The target was a DnaK suppressor protein from Katanobacteria, or possibly one domain of it. Its site was a mostly helical surface, with hydrophobic side chains lying among arginines and lysines.

Target sequence: MANLKSVIIPPTMLRELVLKLWKRSRELKNEEEIVTKSDPYMQPGRVNENAEFTDDTVEDIEKTIQQARLNIIQAARLEIRKALAKVRIGTYGICETCKSPIDLSRLKAFPQATKCLDCSRKAEDE

Starting minibinder, 63 residues: SIKEIAKAIKEYIKKIKKNTKNPKHYRLLSAILLLIEDVIKEEDEELAEEMLEFIIEIIRKLQ

Predicted starting complex, target first:
């Protein structure tokens, strides 16, 4: 078996990547709290006579949008948690699909990446 | 305090790094030796505690 896991992340770069992950994790935690506190049912304003007829539909759409925002935030937090776990066990920077090293330029742009660019594109294409 | 614990952990990291032969472990220890300084300088106590716990877990994995 060829050793395709020979990519070396310099200690200074790993520090920078972990700090970026922590900073992003805290930003997402704060965003989740803001979205949770901004309960769409706390805005009882009505703008016209037809509000009653369309109020349930508008509230359903806003509830769906808020849940989608929360799902996106929570998924992003999970990806960061996964990347940090890989740092702890020593597998950070190795593609979870093909086990090849992830390009350092990709890690610098997307510290939470757990797949190389090729495997990430394959997952999108199905 | 978090800072006092971090300073003790810093010295422990230096000690185990000195005796580490595995290049992968040596690089990881070098990285967390840099990160522990960030913990010592961090003014947000909650964040400093999270960072410290992360570093301690890495140390546990290497033993």
């Amino acid at each position: 078996m060829a050793n395709l896991k020979s990519v070396i992340i310099p200690p200074t770069m790993l520090r920078e990547l972990v700090l970026k992950l922590w900073k992003r994790s805290r930003e997402l935690k704060n965003e989740e709290e803001i979205v949770t506190k901004s309960d769409p049912y706390m805005q009882p304003g009505r703008v016209n006579e037809n509000a009653e007829f369309t109020d349930d539909t508008v509230e359903d759409i806003e509830k769906t949008i808020q849940q989608a925002r929360l799902n996106i935030i929570q998924a992003a937090r999970l990806e960061i948690r996964k990347a940090l776990a890989k740092v702890r066990i020593g597998t950070y920077g190795i593609c979870e699909t093909c086990k090849s090293p992830i390009d350092l330029s990709r890690l610098k742009a997307f510290p939470q990446a757990t797949k190389c660019l090729d495997c990430s594109r394959k997952a999108e294409d199905e | 305090s978090i800072k006092e614990i971090a300073k003790a952990i810093k010295e422990y990291i230096k000690k185990i790094k000195k005796n580490t032969k595995n290049p992968k472990h040596y690089r990881l220890l070098s990285a967390i030796l840099l990160l522990i300084e960030d913990v010592i300088k961090e003014e947000d106590e909650e964040l400093a505690e999270e960072m410290l716990e992360f570093i301690i877990e890495i140390i546990r994995k290497l033993q």

On the target, the site ran from I8 to K29 and took in a second stretch from L84 to G90. The binder met it mainly with its second and third helices. All the structures and binding effects here were computed predictions, not experimental findings. Each variant was built on and compared with the best design so far, which we will call the template.

## Variant 1

With R27N, L34A and D44E applied, predicted binding went down sharply. In helix 2, L34 had rested on the target's P11, T12 and R15, whereas alanine reached only R15. N27 traded the target's I8 for P11 and a hydrogen bond to the backbone of I9, and E44 kept the loop's salt bridge to target R26. The lost leucine surface was a plausible cause, though not an isolated one.

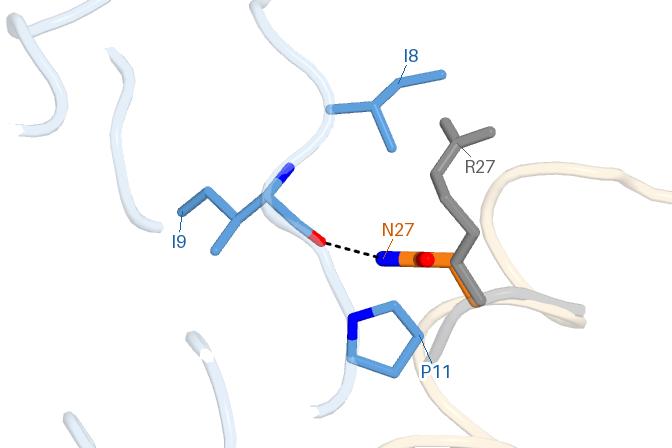
R27N near target I8, I9 and P11, with the old side chain gray, the new one orange and target residues blue. Dashes in these pictures mark polar contacts in a single prediction; the text goes by what most predictions agree on, which may be fewer bonds.

## Variant 2

When introduced into helix 3, M51L and F54L greatly impaired predicted binding. Position 51 still touched the target's W22. But F54 had spanned target V18, W22, L84, V87 and R88, and leucine retained only W22. That broad patch may have needed a ring.

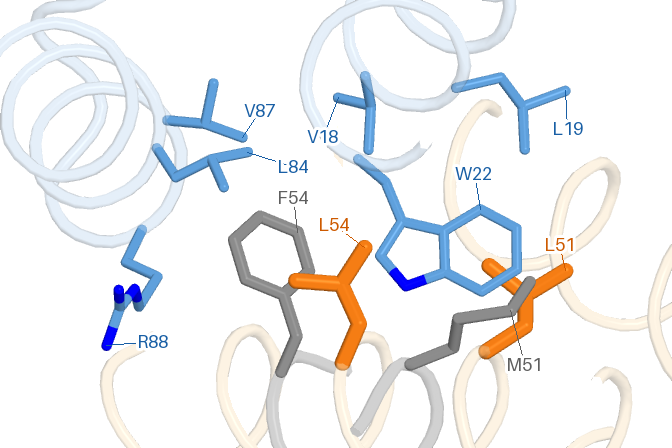
F54L and M51L with target V18, W22, L84, V87 and R88.

## Variant 3

Edited by D38E and E46D, the binder was expected to bind much less strongly. E38 preserved the salt bridge to target R15 and the contact with L19, while the shorter D46 lost its bridge to target K29. Both changes conserved charge, so reach and geometry may have mattered.

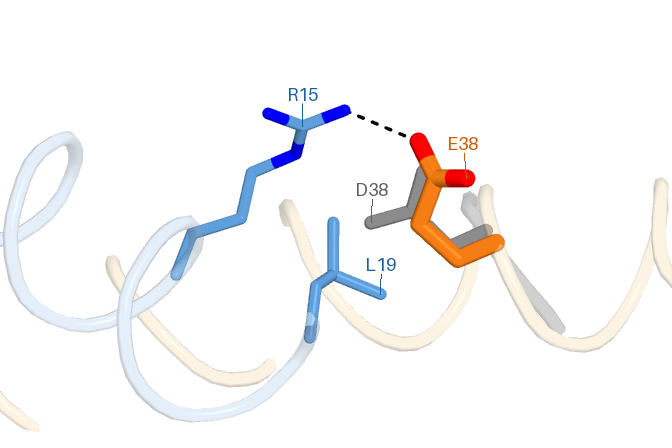
D38E beside target R15 and L19.

## Variant 4

K24E, L34H and D38E were together unfavorable for predicted binding, and the binder shifted. E24 lost lysine's hydrogen bond to the target's G90 backbone. H34 kept only R15 of leucine's partners, and E38 lay against target L19 and W22 without its salt bridge. Helix 2 appeared to have loosened at several points.

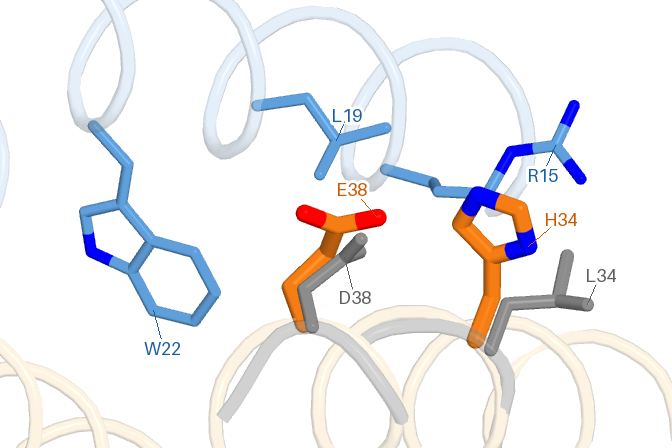
L34H and D38E near target R15, L19 and W22, with the old binder laid onto the new pose.

## Variant 5

Given D44E, L47V and F54V, the variant was expected to fall far short of the template. It had no reliable placement, so new contacts could not be read. L47 had only grazed target R26, and E44 had managed a salt bridge before, which made the loss of the F54 ring the likeliest explanation.

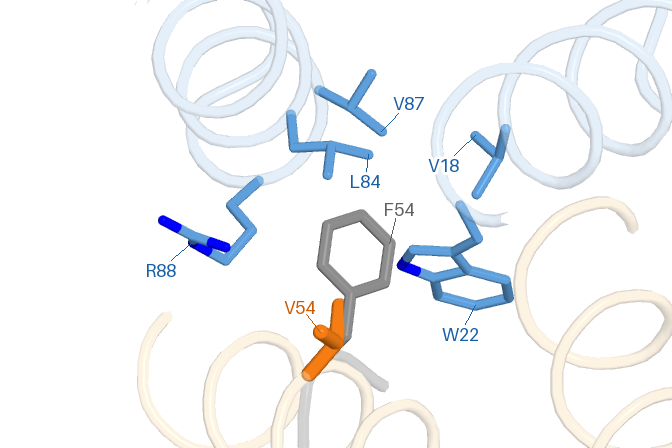
F54V, laid onto the earlier pose, with target V18, W22, L84, V87 and R88.

## Variant 6

Predicted affinity after L34Y, L35M and E50Q stood far below the template's, and the pose was uncertain. E50 had been peripheral, but L35 had sat against the target's R15, V18, L19 and W22, next to L34. A bulky tyrosine and a flexible methionine may have fitted poorly where the two leucines had been.

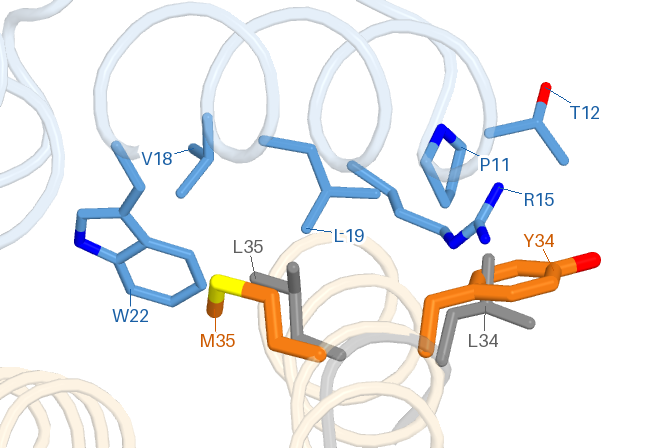
L35M and L34Y, laid onto the earlier pose, with target P11, T12, R15, V18, L19 and W22.

## Variant 7

Applying A31L, L35G and D38E sent predicted binding steeply down, leaving no trustworthy pose. Little A31 had nestled against target P11 and L14, where leucine might have been crowded. Glycine removed the L35 side chain and tends to destabilize helices, while D38E altered the partner of target R15.

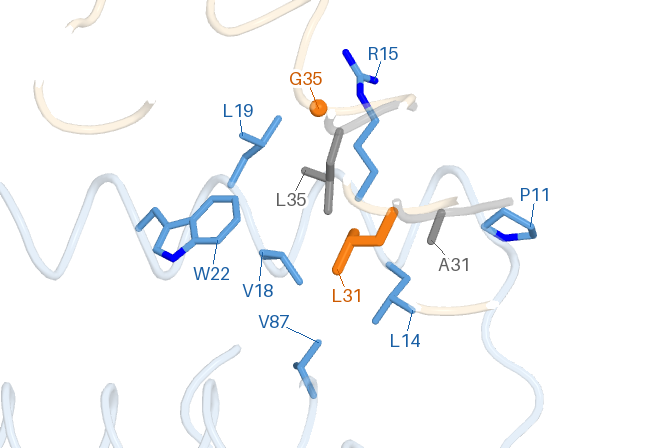
L35G and A31L with target P11, L14, R15, V18, L19 and W22.

## Variant 8

Introducing R27Y and F54M severely impaired modelled binding. Y27 kept the target's I8 and added P11, but M54 held only V18 and W22, giving up the stretch around L84. The binder's D44 also lost its bridge to R26. Once more, a hydrophobic chain seemed a poor substitute for the ring.

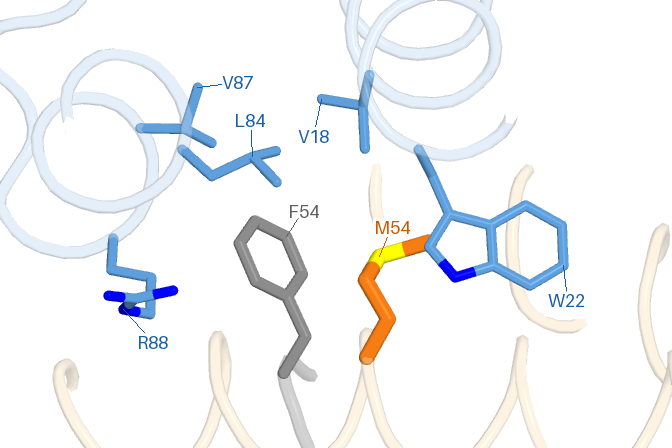
F54M with target V18, W22, L84, V87 and R88.

## Variant 9

With L47F and K61R, the binder was predicted to bind more strongly. Where leucine had skimmed target R26, F47 lay against both R26 and W22, surfaces well suited to an aromatic ring. K61 had simply touched target I89; arginine contacted R88 and I89 and donated hydrogen bonds to their backbones. Either change could have helped, and both went forward in the new template.

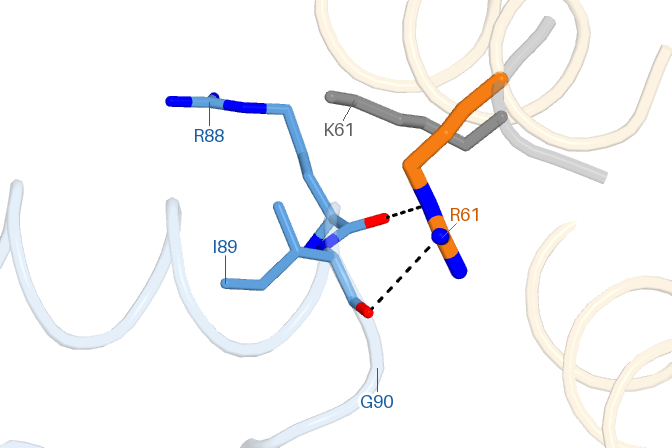
K61R beside target R88, I89 and G90.

## Variant 10

E50D and R61Q were roughly neutral for predicted binding, and the template stayed. D50 lost the salt bridge that E50 now made to target K29, and Q61 touched R88 without arginine's hydrogen bonds. Those links seemed dispensable, hinting that F47 had mattered more in the previous variant.

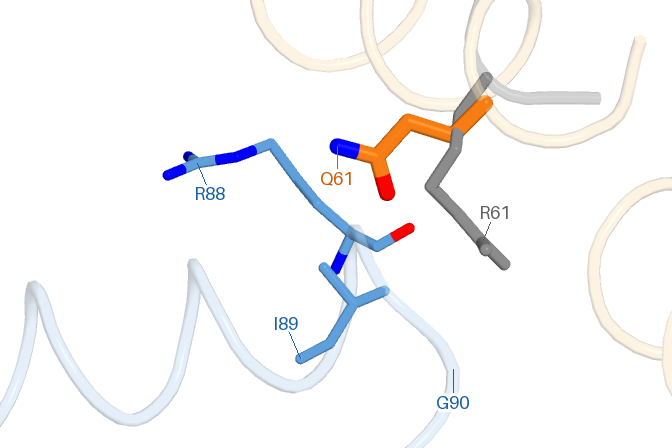
R61Q beside target R88, I89 and G90.

## Variant 11

Given L34D and L35M, the variant was expected to trail the template badly, and it could not be placed with confidence. Aspartate put a charge where leucine had covered target P11, T12 and R15. Even with that arginine nearby, the spot appeared to prefer hydrophobic packing, although L35M could have shared the blame.

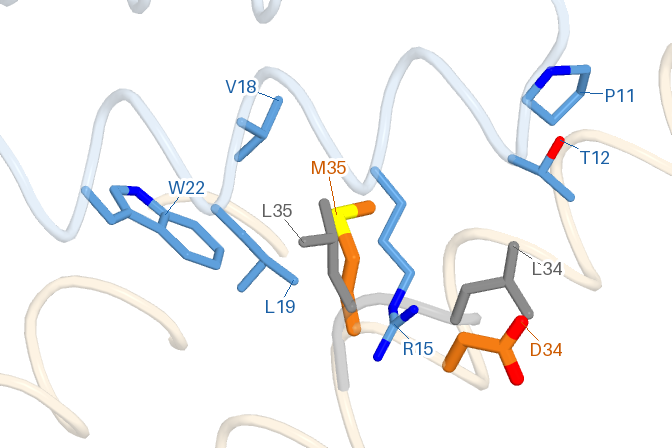
L35M and L34D with target P11, T12, R15, V18, L19 and W22.

## Variant 12

After I9F, M51I and F54Y, predicted affinity stood above the template's, and all three were carried forward. The binder's position 9, in helix 1, made no lasting target contact before or after, and I51 stayed on target W22. Y54 touched less of the patch than phenylalanine, but kept W22 and L84 and hydrogen-bonded to the L84 backbone. Meanwhile the binder's E50 gained W22, and L35 let go of V18 and W22. A ring anchored by its hydroxyl was a plausible reason for the gain, but was never tested alone.

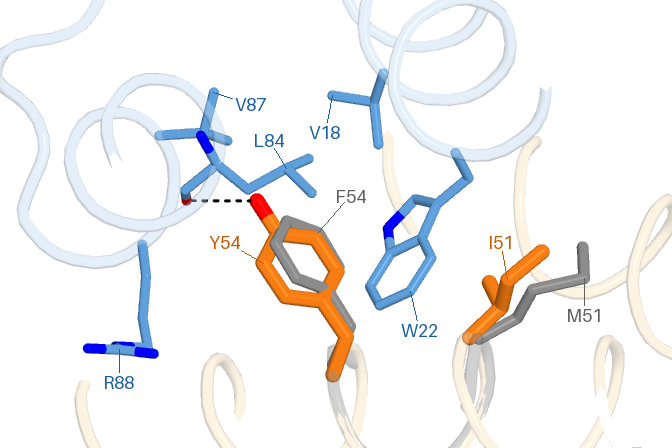
F54Y and M51I with target V18, W22, L84, V87 and R88.

## Variant 13

With I32L and I40K applied, predicted binding stayed about flat, and neither was kept. These helix 2 positions made no persistent target contact in either form. The binder's L35 regained target V18, to no evident benefit.

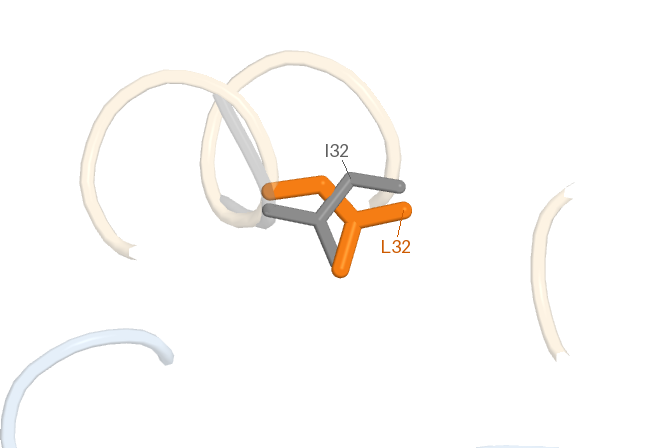
I32L, with no target residue close enough to draw.

## Variant 14

When introduced together, K24L, D38R and F47N badly impaired predicted binding, and no convincing pose emerged. Leucine could not offer lysine's hydrogen bond to target G90. R38 put a positive charge where aspartate had paired with target R15, and asparagine removed the ring lying on W22, K23 and R26. Any of these might have been costly.

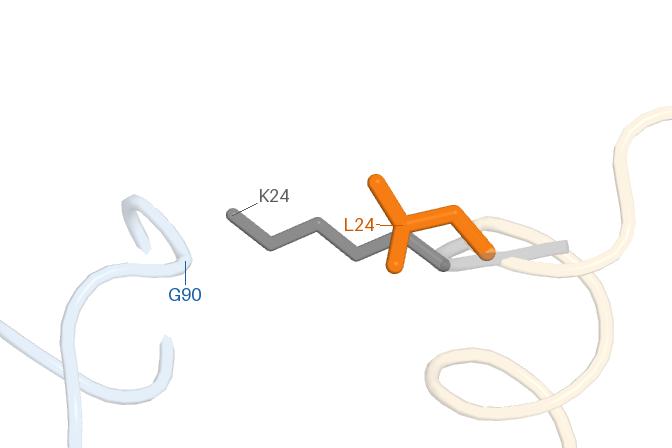
K24L, laid onto the earlier pose, beside target G90.

## Variant 15

Edited by I32L, L33I and L62I, the binder was expected to bind about as strongly as the template, which was retained. These conservative swaps lay off the interface. The binder's E57 lost a salt bridge to target R88, apparently at little cost.

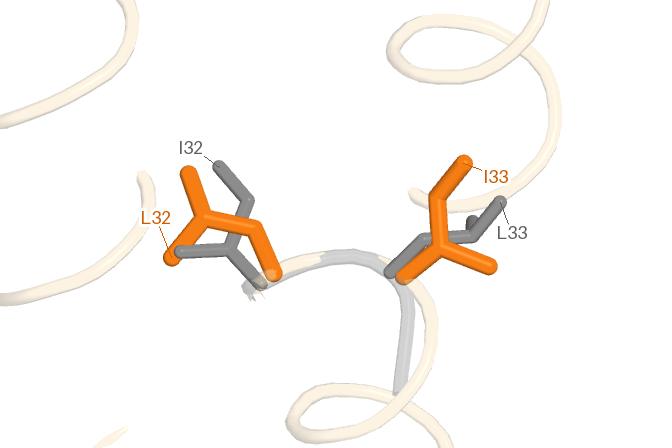
I32L and L33I, with no target residue close enough to draw.

## Variant 16

L35W, D44T and Y54Q were highly unfavorable for predicted binding, and the placement became unreliable. Tryptophan may have been too large for leucine's seat on target R15 and L19. Threonine removed the charge that had paired with R26, and glutamine, though able to hydrogen-bond, had no ring for W22 and L84.

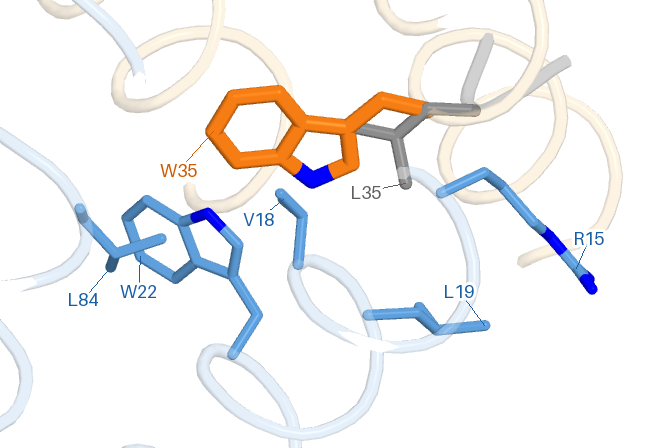
L35W, laid onto the earlier pose, with target R15, V18, L19, W22 and L84.

## Variant 17

Given D38N, E50Q and R61T, the variant was expected to fall far short of the template, and it adopted a different pose. N38 left target R15 for E31, R69 and I72; Q50 lost W22 and K29; and T61 moved from R88 and I89 to target F53. Since other changes at 50 and 61 had been tolerated, neutralizing D38 was the leading suspect.

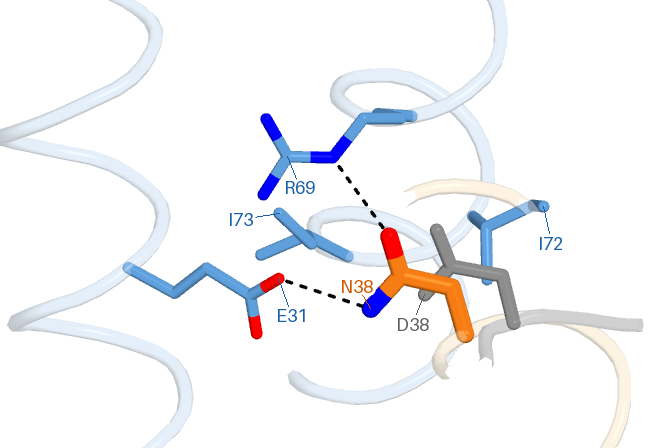
D38N near target E31, R69 and I72, with the old binder laid onto the new pose.

## What the target wanted

The best design was variant 12, carrying I9F, L47F, M51I, F54Y and K61R. It had a confidently modelled interface and was predicted to bind far better than the start.

Final sequence: SIKEIAKAFKEYIKKIKKNTKNPKHYRLLSAILLLIEDVIKEEDEEFAEEILEYIIEIIRRLQ

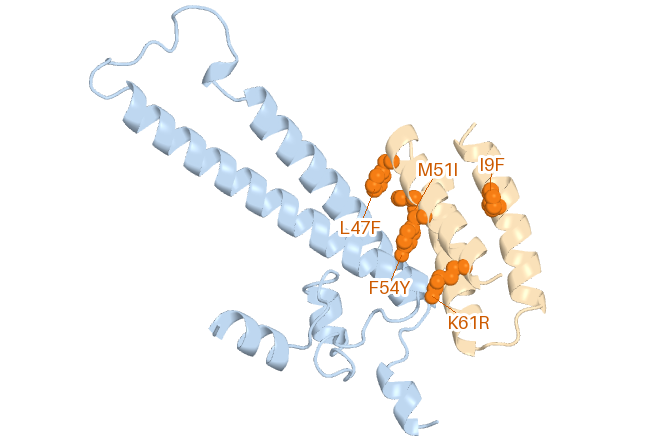
The final complex, with the target pale blue, the binder pale orange and side chains that differ from the start as orange spheres.

Because changes always came in groups, the lessons for single positions remained inferences. The predictions favored aromatic rings in the binder's helix 3: phenylalanine at 47 against target W22 and R26, and tyrosine at 54 against W22 and L84, with a hydrophobic residue at 51 between them. In helix 2 they favored a small residue at 31 and leucines at 34 and 35, covering the target from P11 to L19.

Around that core, they favored aspartate at 38 for target R15, acids at 44 and 46 for R26 and K29, and lysine at 24 for the G90 backbone. Positions 50 and 61 looked more forgiving, as did those off the interface. The things to avoid, by these predictions, were losing the ring at 54, replacing either leucine at 34 or 35, and lengthening, neutralizing or reversing the acid at 38.